Q: The target is a bacterial ribonucleoside-diphosphate reductase: MDIYRENILDHYKHPRNFGHLEKPDVVMEEGNVTCGDKIIMEINVKNNKIENVAFNGEGCAISQASASMLTEMVKGMNINKIMKLSVIDITTILGTSLTPSRIKCATLPLEVLQKAGIKYIK

The starting nanobody, numbered sequentially along its chain, is: QVQLVESGGGLVQAGGSLRLSCAASGFTDDDALMGWYRQAPGKQRELVAAILSNGLAYYGDSVKGRFTISRGNAKNTVYLQMNSLSVEDTAVYYCARDDPGGGGGLPPEGMYYWGQGTQVTVSS

Modelled complex:
Amino acid sequence: MDIYRENILDHYKHPRNFGHLEKPDVVMEEGNVTCGDKIIMEINVKNNKIENVAFNGEGCAISQASASMLTEMVKGMNINKIMKLSVIDITTILGTSLTPSRIKCATLPLEVLQKAGIKYIK
Amino acid sequence: QVQLVESGGGLVQAGGSLRLSCAASGFTDDDALMGWYRQAPGKQRELVAAILSNGLAYYGDSVKGRFTISRGNAKNTVYLQMNSLSVEDTAVYYCARDDPGGGGGLPPEGMYYWGQGTQVTVSS
């Protein structure tokens, strides 16, 4: 059994940090019109670090699992480090290489989170 | 100045275990990403294990289930428990730490501070 695919399925079926924050500092949304994925990120920031984060929306298992795993990774992380994360970080946390089409689904949550970070910094 | 000092490397028989330690000094914070990377002769440096300041750990595919990374109580020390070692685990193992304002991330390219490395040799 591929342990990475089991982990992706677990995060898809049991998403961590799924929902809404009570008083988010920033809410950011992006979609992938080609496949209909939509990811919404909500963040609270304290001392330039992610104090709390939630995601919601809809999409394929890859995008949802990516959002679940990414939100776990970035709790407590300095917002400037979030700007430096890349597709390689996403494929590493997913634990698998992806086709070009799946890379777009996998990276959507990172794009949304980075845009939320930019909105907060301004 | 800042330092990362690895210890615990050596020669071990296949199937055996080894515990690596890395002590970080000279840093003013304790919320850094720290990890272990390895390089076998003729190969690129690769992630073995990394641990975030929030306690989450990530592992390279070839070591999952056999290796465990942990942080010490002071958070400036990381350990790598290596079980069920095989000849393919023979490499120089490097401790690494990210830069609070810098490149971040799990790949070796995201790490800024590096130790000198400790040799692990697994004999059949």

A: All structures and binding effects here are predicted by computation rather than measured.

Q: What does G105Y do? The binder's Gly105, in CDR3, only grazes the target's Leu85 and Asp89.

A: Computed binding goes down, so the starting design remains the incumbent. The variant has no reliable pose, but a plausible inference is that this part of the loop needs glycine's flexibility or lacks room for a ring.

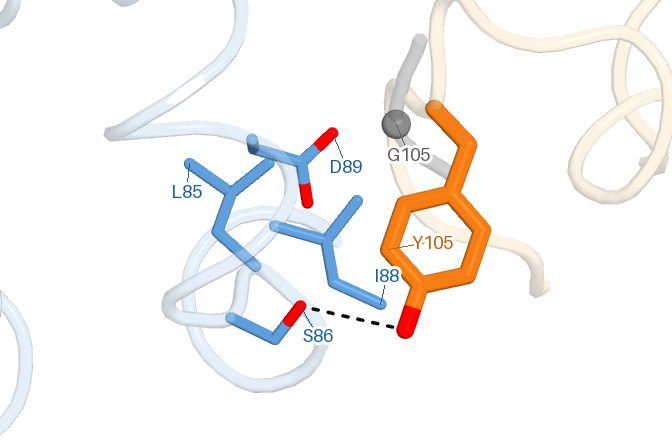
G105Y near the target's Leu85, Ser86, Ile88 and Asp89, with the old side chain gray, the new one orange and target residues blue. These views use one predicted model apiece and draw its polar contacts as dashes; some don't hold up in repeat predictions, and the text doesn't count them.

Q: What about G101E+G102T in the same loop? Gly101 has no lasting target contact, and Gly102 brushes the target's Lys84.

A: The pair is computed to be strongly favorable and becomes the incumbent. Glu101 lightly touches the target's Asn78, Asn80 and Lys81, and Thr102 makes a backbone hydrogen bond to Lys84. Elsewhere, the binder's Asn54 loses its hydrogen bond to the backbone of the target's Glu72.

An acidic side chain may suit this lysine-bearing patch, and replacing two glycines may leave the loop less freedom to lose on binding. Neither replacement appears alone, so the credit belongs to the pair.

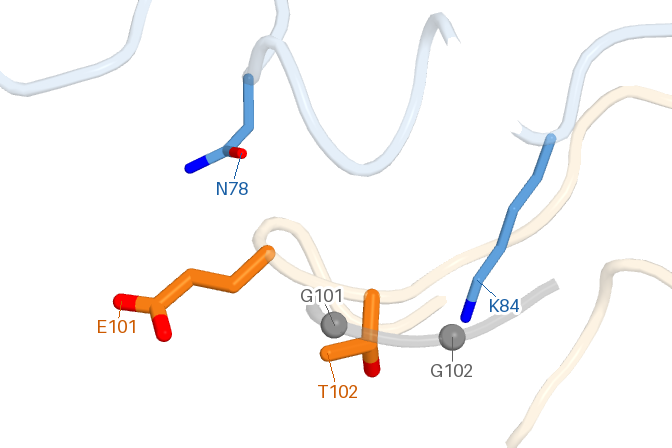
G101E+G102T with the target's Asn78 and Lys84.

Q: How does Y59W+G104H fare? Tyr59 in CDR2 has no regular partner on the target, while Gly104 in CDR3 skims the target's Lys84 and Asp89.

A: Computed binding goes down sharply, and the incumbent stays. No dependable pose shows what the new residues touch. Both add bulk, which could disturb their loops, but their effects cannot be separated.

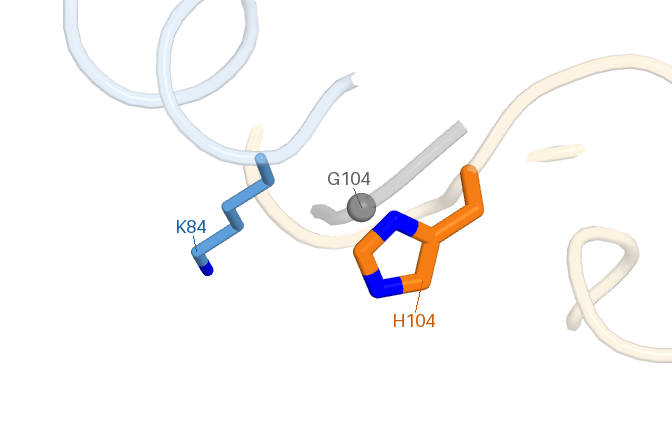
G104H beside the target's Lys84.

Q: And G104E alone, replacing that same glycine near the target's Lys84 and Asp89?

A: It is computed to be strongly unfavorable, and the binder's placement becomes uncertain. Glutamate might seem a match for the lysine, but the nearby aspartate could repel it. Since both variants that alter Gly104 fare badly, a simpler inference is that the loop needs a tiny, flexible residue here.

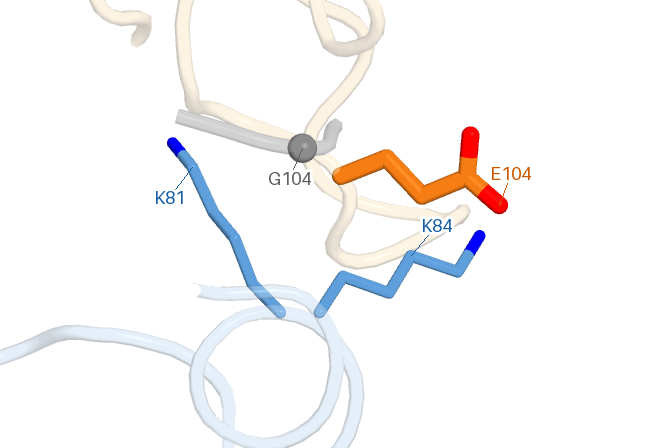
G104E laid onto the incumbent's pose, with the target's Lys81 and Lys84.

Q: What happens with G103Y+P107R? In CDR3, Gly103 lightly touches the target's Lys81 and Lys84, and Pro107 rests against its Ile88.

A: Computed binding goes far down, with no trustworthy pose. Arginine replaces a rigid, nonpolar contact with a long, charged chain, while tyrosine may crowd the loop. Either could account for the loss.

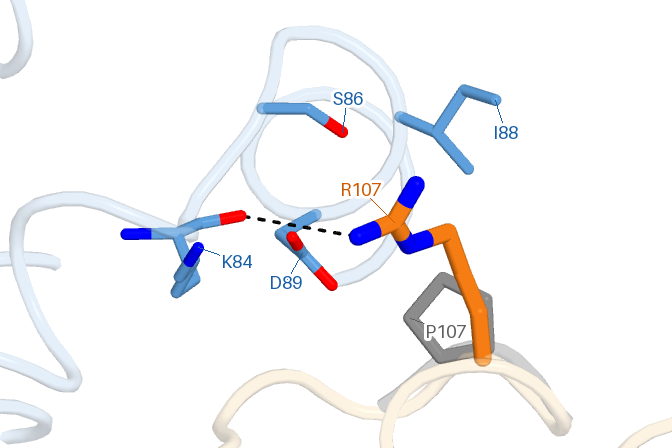
P107R with the target's Lys84, Ser86, Ile88 and Asp89.

Q: Suppose that tyrosine comes in T102A+G103Y instead. The binder's Thr102 has the backbone hydrogen bond to the target's Lys84.

A: This pair is also computed to be highly unfavorable, and its contacts are unresolved. Alanine can in principle keep a backbone bond, so suspicion falls on G103Y, which both variants share. It is never isolated, however, and the threonine side chain could matter too.

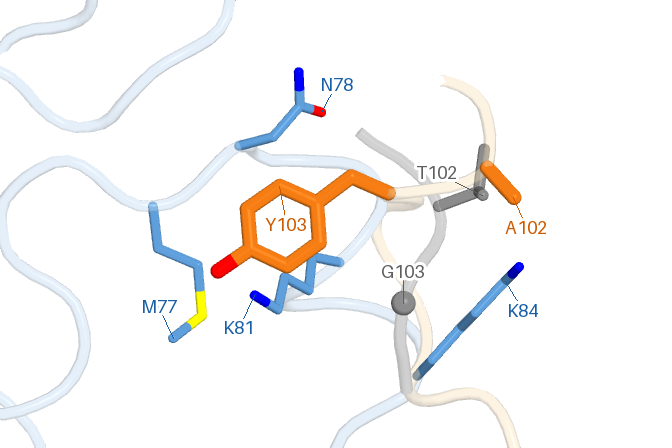
T102A+G103Y laid onto the incumbent's pose, with the target's Met77, Asn78, Lys81 and Lys84.

Q: What about N54H in CDR2? In the incumbent, Asn54 has only slight contact with the target's Glu72 and Lys75.

A: Computed binding goes down steeply, and no convincing pose emerges. Those slight contacts hardly explain so large a loss. In the starting design, though, Asn54 hydrogen-bonds to the backbone of both residues, which suggests that a compact amide fits where a histidine ring may not.

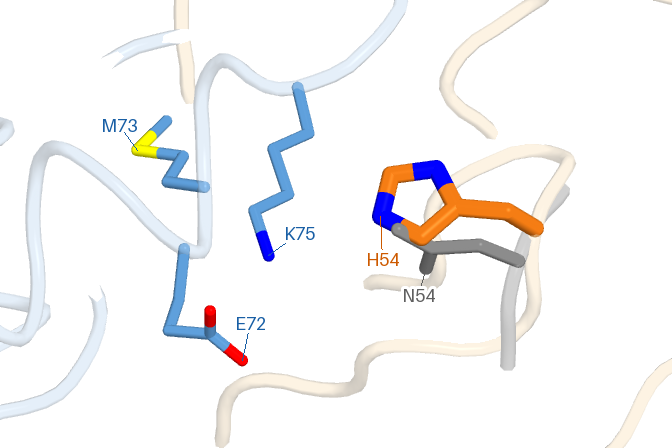
N54H with the target's Glu72, Met73 and Lys75.

Q: How does Y58R+G103S compare? Tyr58 in CDR2 lies against the target's Met73 and Ile93, and Gly103 grazes its Lys81 and Lys84.

A: It is computed to be very unfavorable, and the binder cannot be placed reliably. Methionine and isoleucine offer a nonpolar surface that probably suits an aromatic ring better than a charge. Still, every variant that loses Gly103 does poorly, so serine may share the blame.

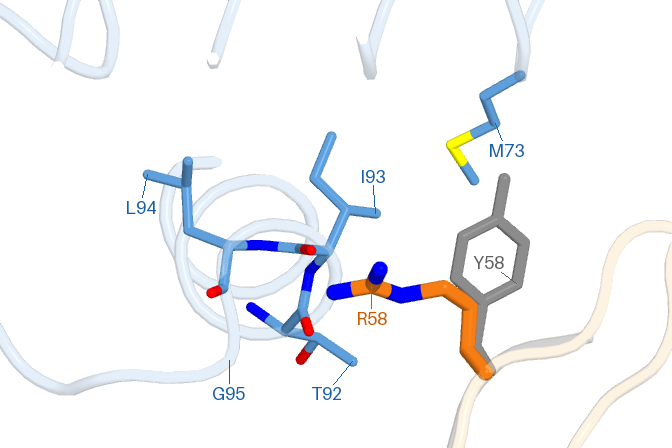
Y58R laid onto the incumbent's pose, with the target's Met73, Thr92, Ile93, Leu94 and Gly95.

Q: And L52D+E101H? Leu52 in CDR2 presses on the target's Met73, while Glu101 in CDR3 brushes its Asn78, Asn80 and Lys81.

A: Computed binding goes down a long way, leaving no clear pose. Aspartate would put a charge against methionine, where shedding water is costly, and histidine removes a negative charge near the target's Lys81. Either or both may be responsible.

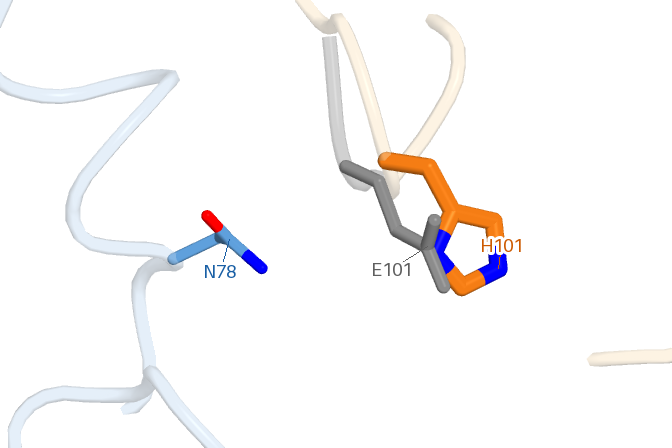
E101H laid onto the incumbent's pose, beside the target's Asn78.

Q: What does L106I do? Leu106 in CDR3 sits against the target's Met73 and Thr92 and makes a backbone hydrogen bond to its Asp89.

A: Computed binding is essentially unchanged, so the incumbent keeps leucine. Ile106 retains the same packing and backbone bond. The site apparently accepts different branching in a nonpolar side chain of the same size.

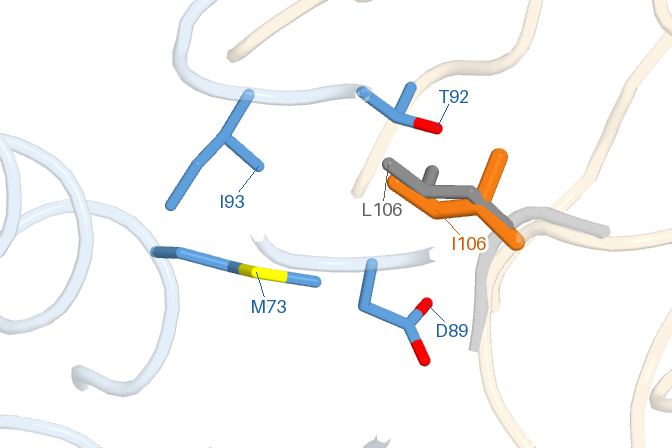
L106I with the target's Met73, Asp89, Thr92 and Ile93.

Q: What about L56A? Leu56 in CDR2 leans on the target's Glu72.

A: The replacement is computed to be strongly unfavorable, with no settled pose. Glutamate has a nonpolar stretch before its charged tip, and leucine probably covers it in a way that alanine is too short to match.

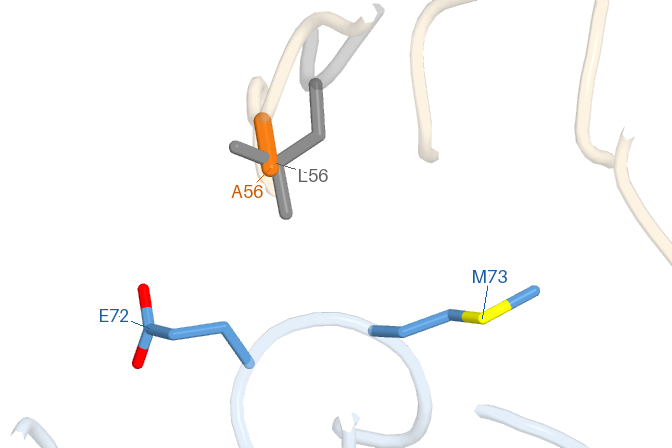
L56A with the target's Glu72 and Met73.

Q: And D98T? Asp98 in CDR3 forms a salt bridge with the target's Lys81.

A: Computed binding goes down heavily. The pose is too uncertain to assign new contacts, but neutral threonine cannot form a salt bridge, so the lost charge pair is the likely cause.

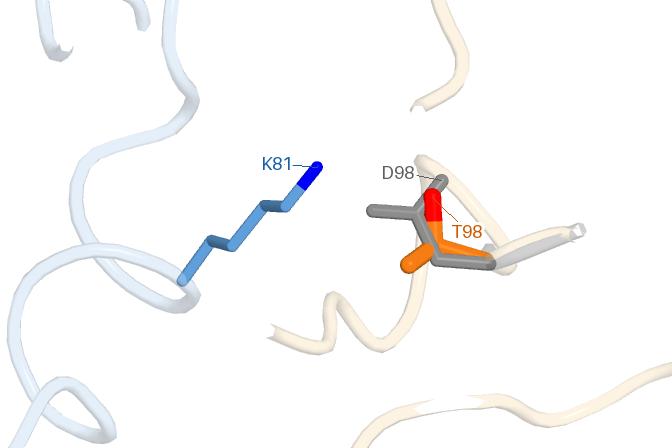
D98T laid onto the incumbent's pose, beside the target's Lys81.

Q: How does L33T fare? Leu33 in CDR1 only just reaches that same Lys81 of the target.

A: Computed binding goes up greatly, and L33T joins G101E+G102T in the incumbent. Thr33 still touches Lys81 only lightly, but the binder's Asn54 gains hydrogen bonds to the backbone of the target's Met73 and Lys75. A smaller, polar residue may be a better neighbor for the lysine and let CDR2 settle closer, though the direct contact alone does not explain the gain.

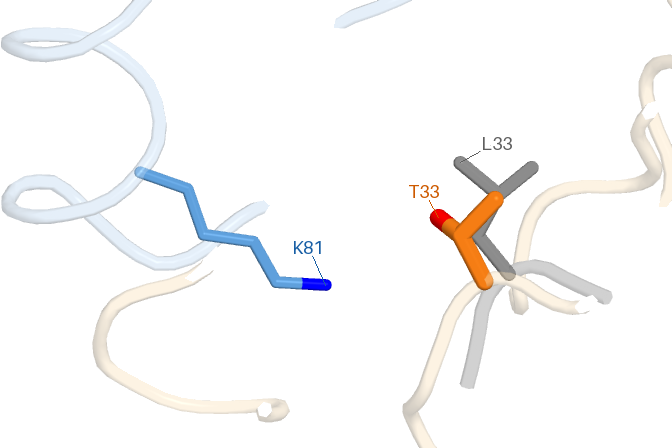
L33T beside the target's Lys81.

Q: What happens with L56K+P100W? The binder's Leu56 rests on the target's Glu72, and Pro100 in CDR3 skims the target's Asn78 and Lys81.

A: The pair is computed to be highly unfavorable and yields no credible pose. Lysine could in principle pair with the glutamate, but this result and L56A both fit a preference for leucine's nonpolar packing. The bulky tryptophan could also be at fault.

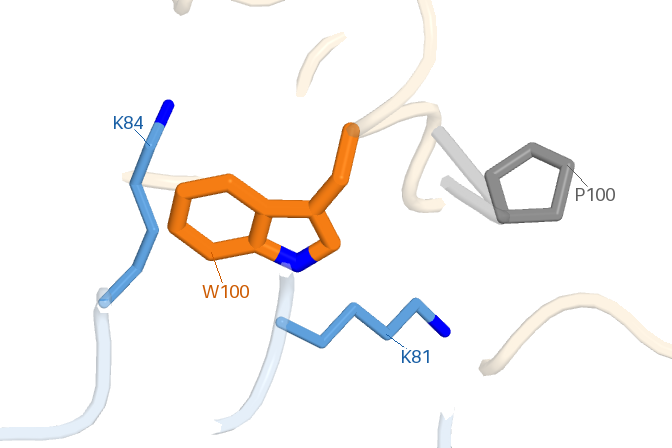
P100W laid onto the incumbent's pose, with the target's Lys81 and Lys84.

Q: What about D31Y? Asp31 in CDR1 has a salt bridge with the target's Lys49.

A: Computed binding goes far down. Tyr31 finds no consistent contact on the target, and the binder shifts position. This suggests that the charge pair helps hold the nanobody in place.

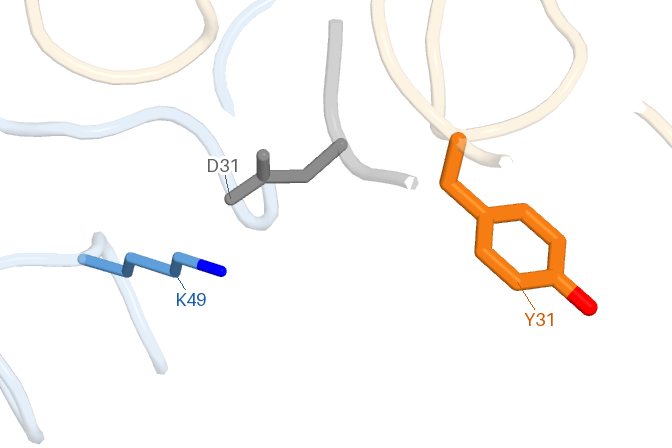
D31Y beside the target's Lys49.

Q: And P100A+L106I? In CDR3, Pro100 grazes the target's Asn78 and Lys81, while Leu106 contacts its Met73, Thr92 and Asp89.

A: The pair is computed to be roughly neutral and is not carried forward. Both new residues keep the old contacts, and the binder's Asp31 gains packing against the target's Lys49 and a backbone hydrogen bond to its Lys81. Proline's ring seems dispensable here, and added contacts need not mean better predicted binding.

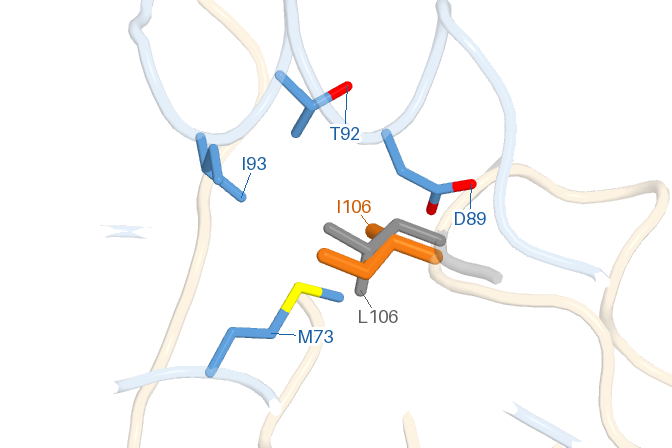
L106I within P100A+L106I, with the target's Met73, Asp89, Thr92 and Ile93.

Q: What does Y58F do? It removes the hydroxyl from the binder's Tyr58, which lies on the target's Met73 and Ile93.

A: Computed binding goes down, so tyrosine stays. Phe58 keeps both contacts, and Asp61 in the binder's framework even gains a hydrogen bond to the target's Tyr4. The hydroxyl appears to matter, but the contacts do not show why.

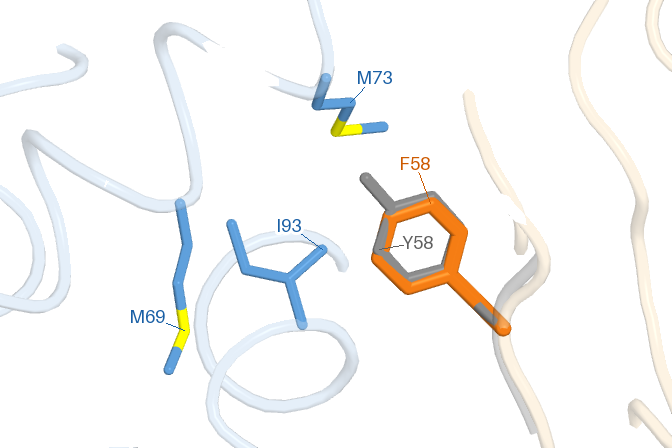
Y58F with the target's Met69, Met73 and Ile93.

Q: How does Y112D compare? Tyr112 in CDR3 has no persistent contact with the target.

A: It is computed to be favorable and enters the incumbent. Asp112 has no persistent contact either, so the cause is presumably indirect. It might influence the shape of CDR3 or add a distant attraction to the target's lysines.

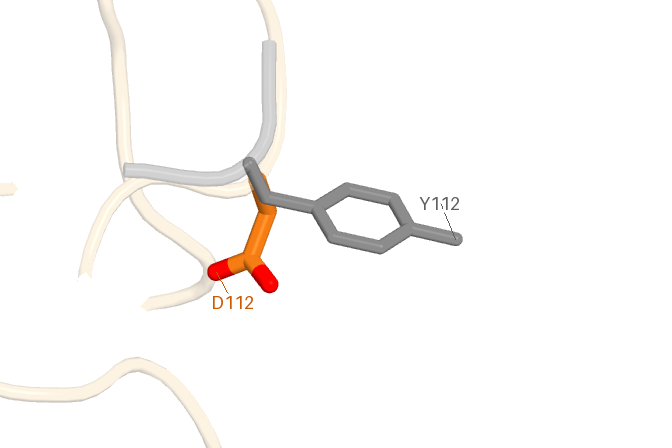
Y112D, with no target residue close enough to be drawn.

Q: Which design is best overall?

A: The one carrying L33T+G101E+G102T+Y112D: QVQLVESGGGLVQAGGSLRLSCAASGFTDDDATMGWYRQAPGKQRELVAAILSNGLAYYGDSVKGRFTISRGNAKNTVYLQMNSLSVEDTAVYYCARDDPETGGGLPPEGMDYWGQGTQVTVSS

Its computed binding is far above that of the start, and its interface is predicted with confidence. In this model, the binder's Thr33 hydrogen-bonds to the target's Lys81, and Asn54 to the backbone of the target's Glu72, Met73 and Lys75. Framework Lys64 lies against the target's Tyr4 and hydrogen-bonds to the backbone of its Gly95.

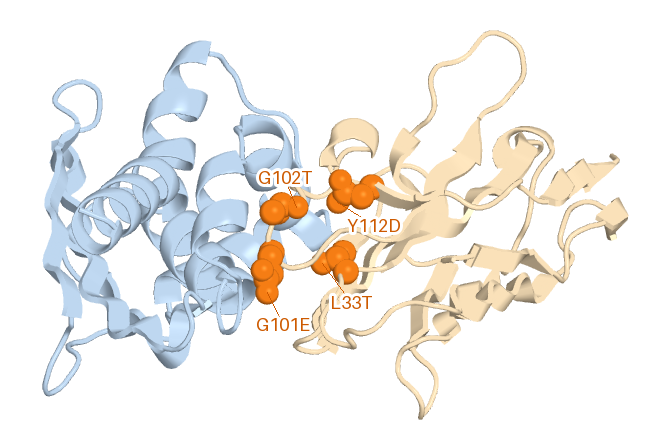
The whole final complex, with the target pale blue, the binder pale orange and side chains that differ from the start as orange spheres.

Q: What does this target want from a binder?

A: The predictions favor nonpolar packing around the target's helical Met73, Ile88, Thr92 and Ile93, supplied by the binder's Leu52, Tyr58, Leu106 and Pro107, with Leu56 covering the target's Glu72. Binder position 106 accepts isoleucine, while position 58 prefers tyrosine to phenylalanine.

They also favor acidic and small polar partners around that patch: the binder's Asp31 for the target's Lys49, Asp98 and Thr33 for its Lys81, and Asn54 for its backbone. CDR3 does best with Glu101 and Thr102 together, plus Asp112.

The predictions argue against removing either salt bridge, shortening the binder's Leu56, putting histidine at 54 or adding bulk at Gly104 and Gly105. Replacing its Gly103 or placing charges at 52, 58 or 107 also looks risky, although that evidence comes only from paired replacements.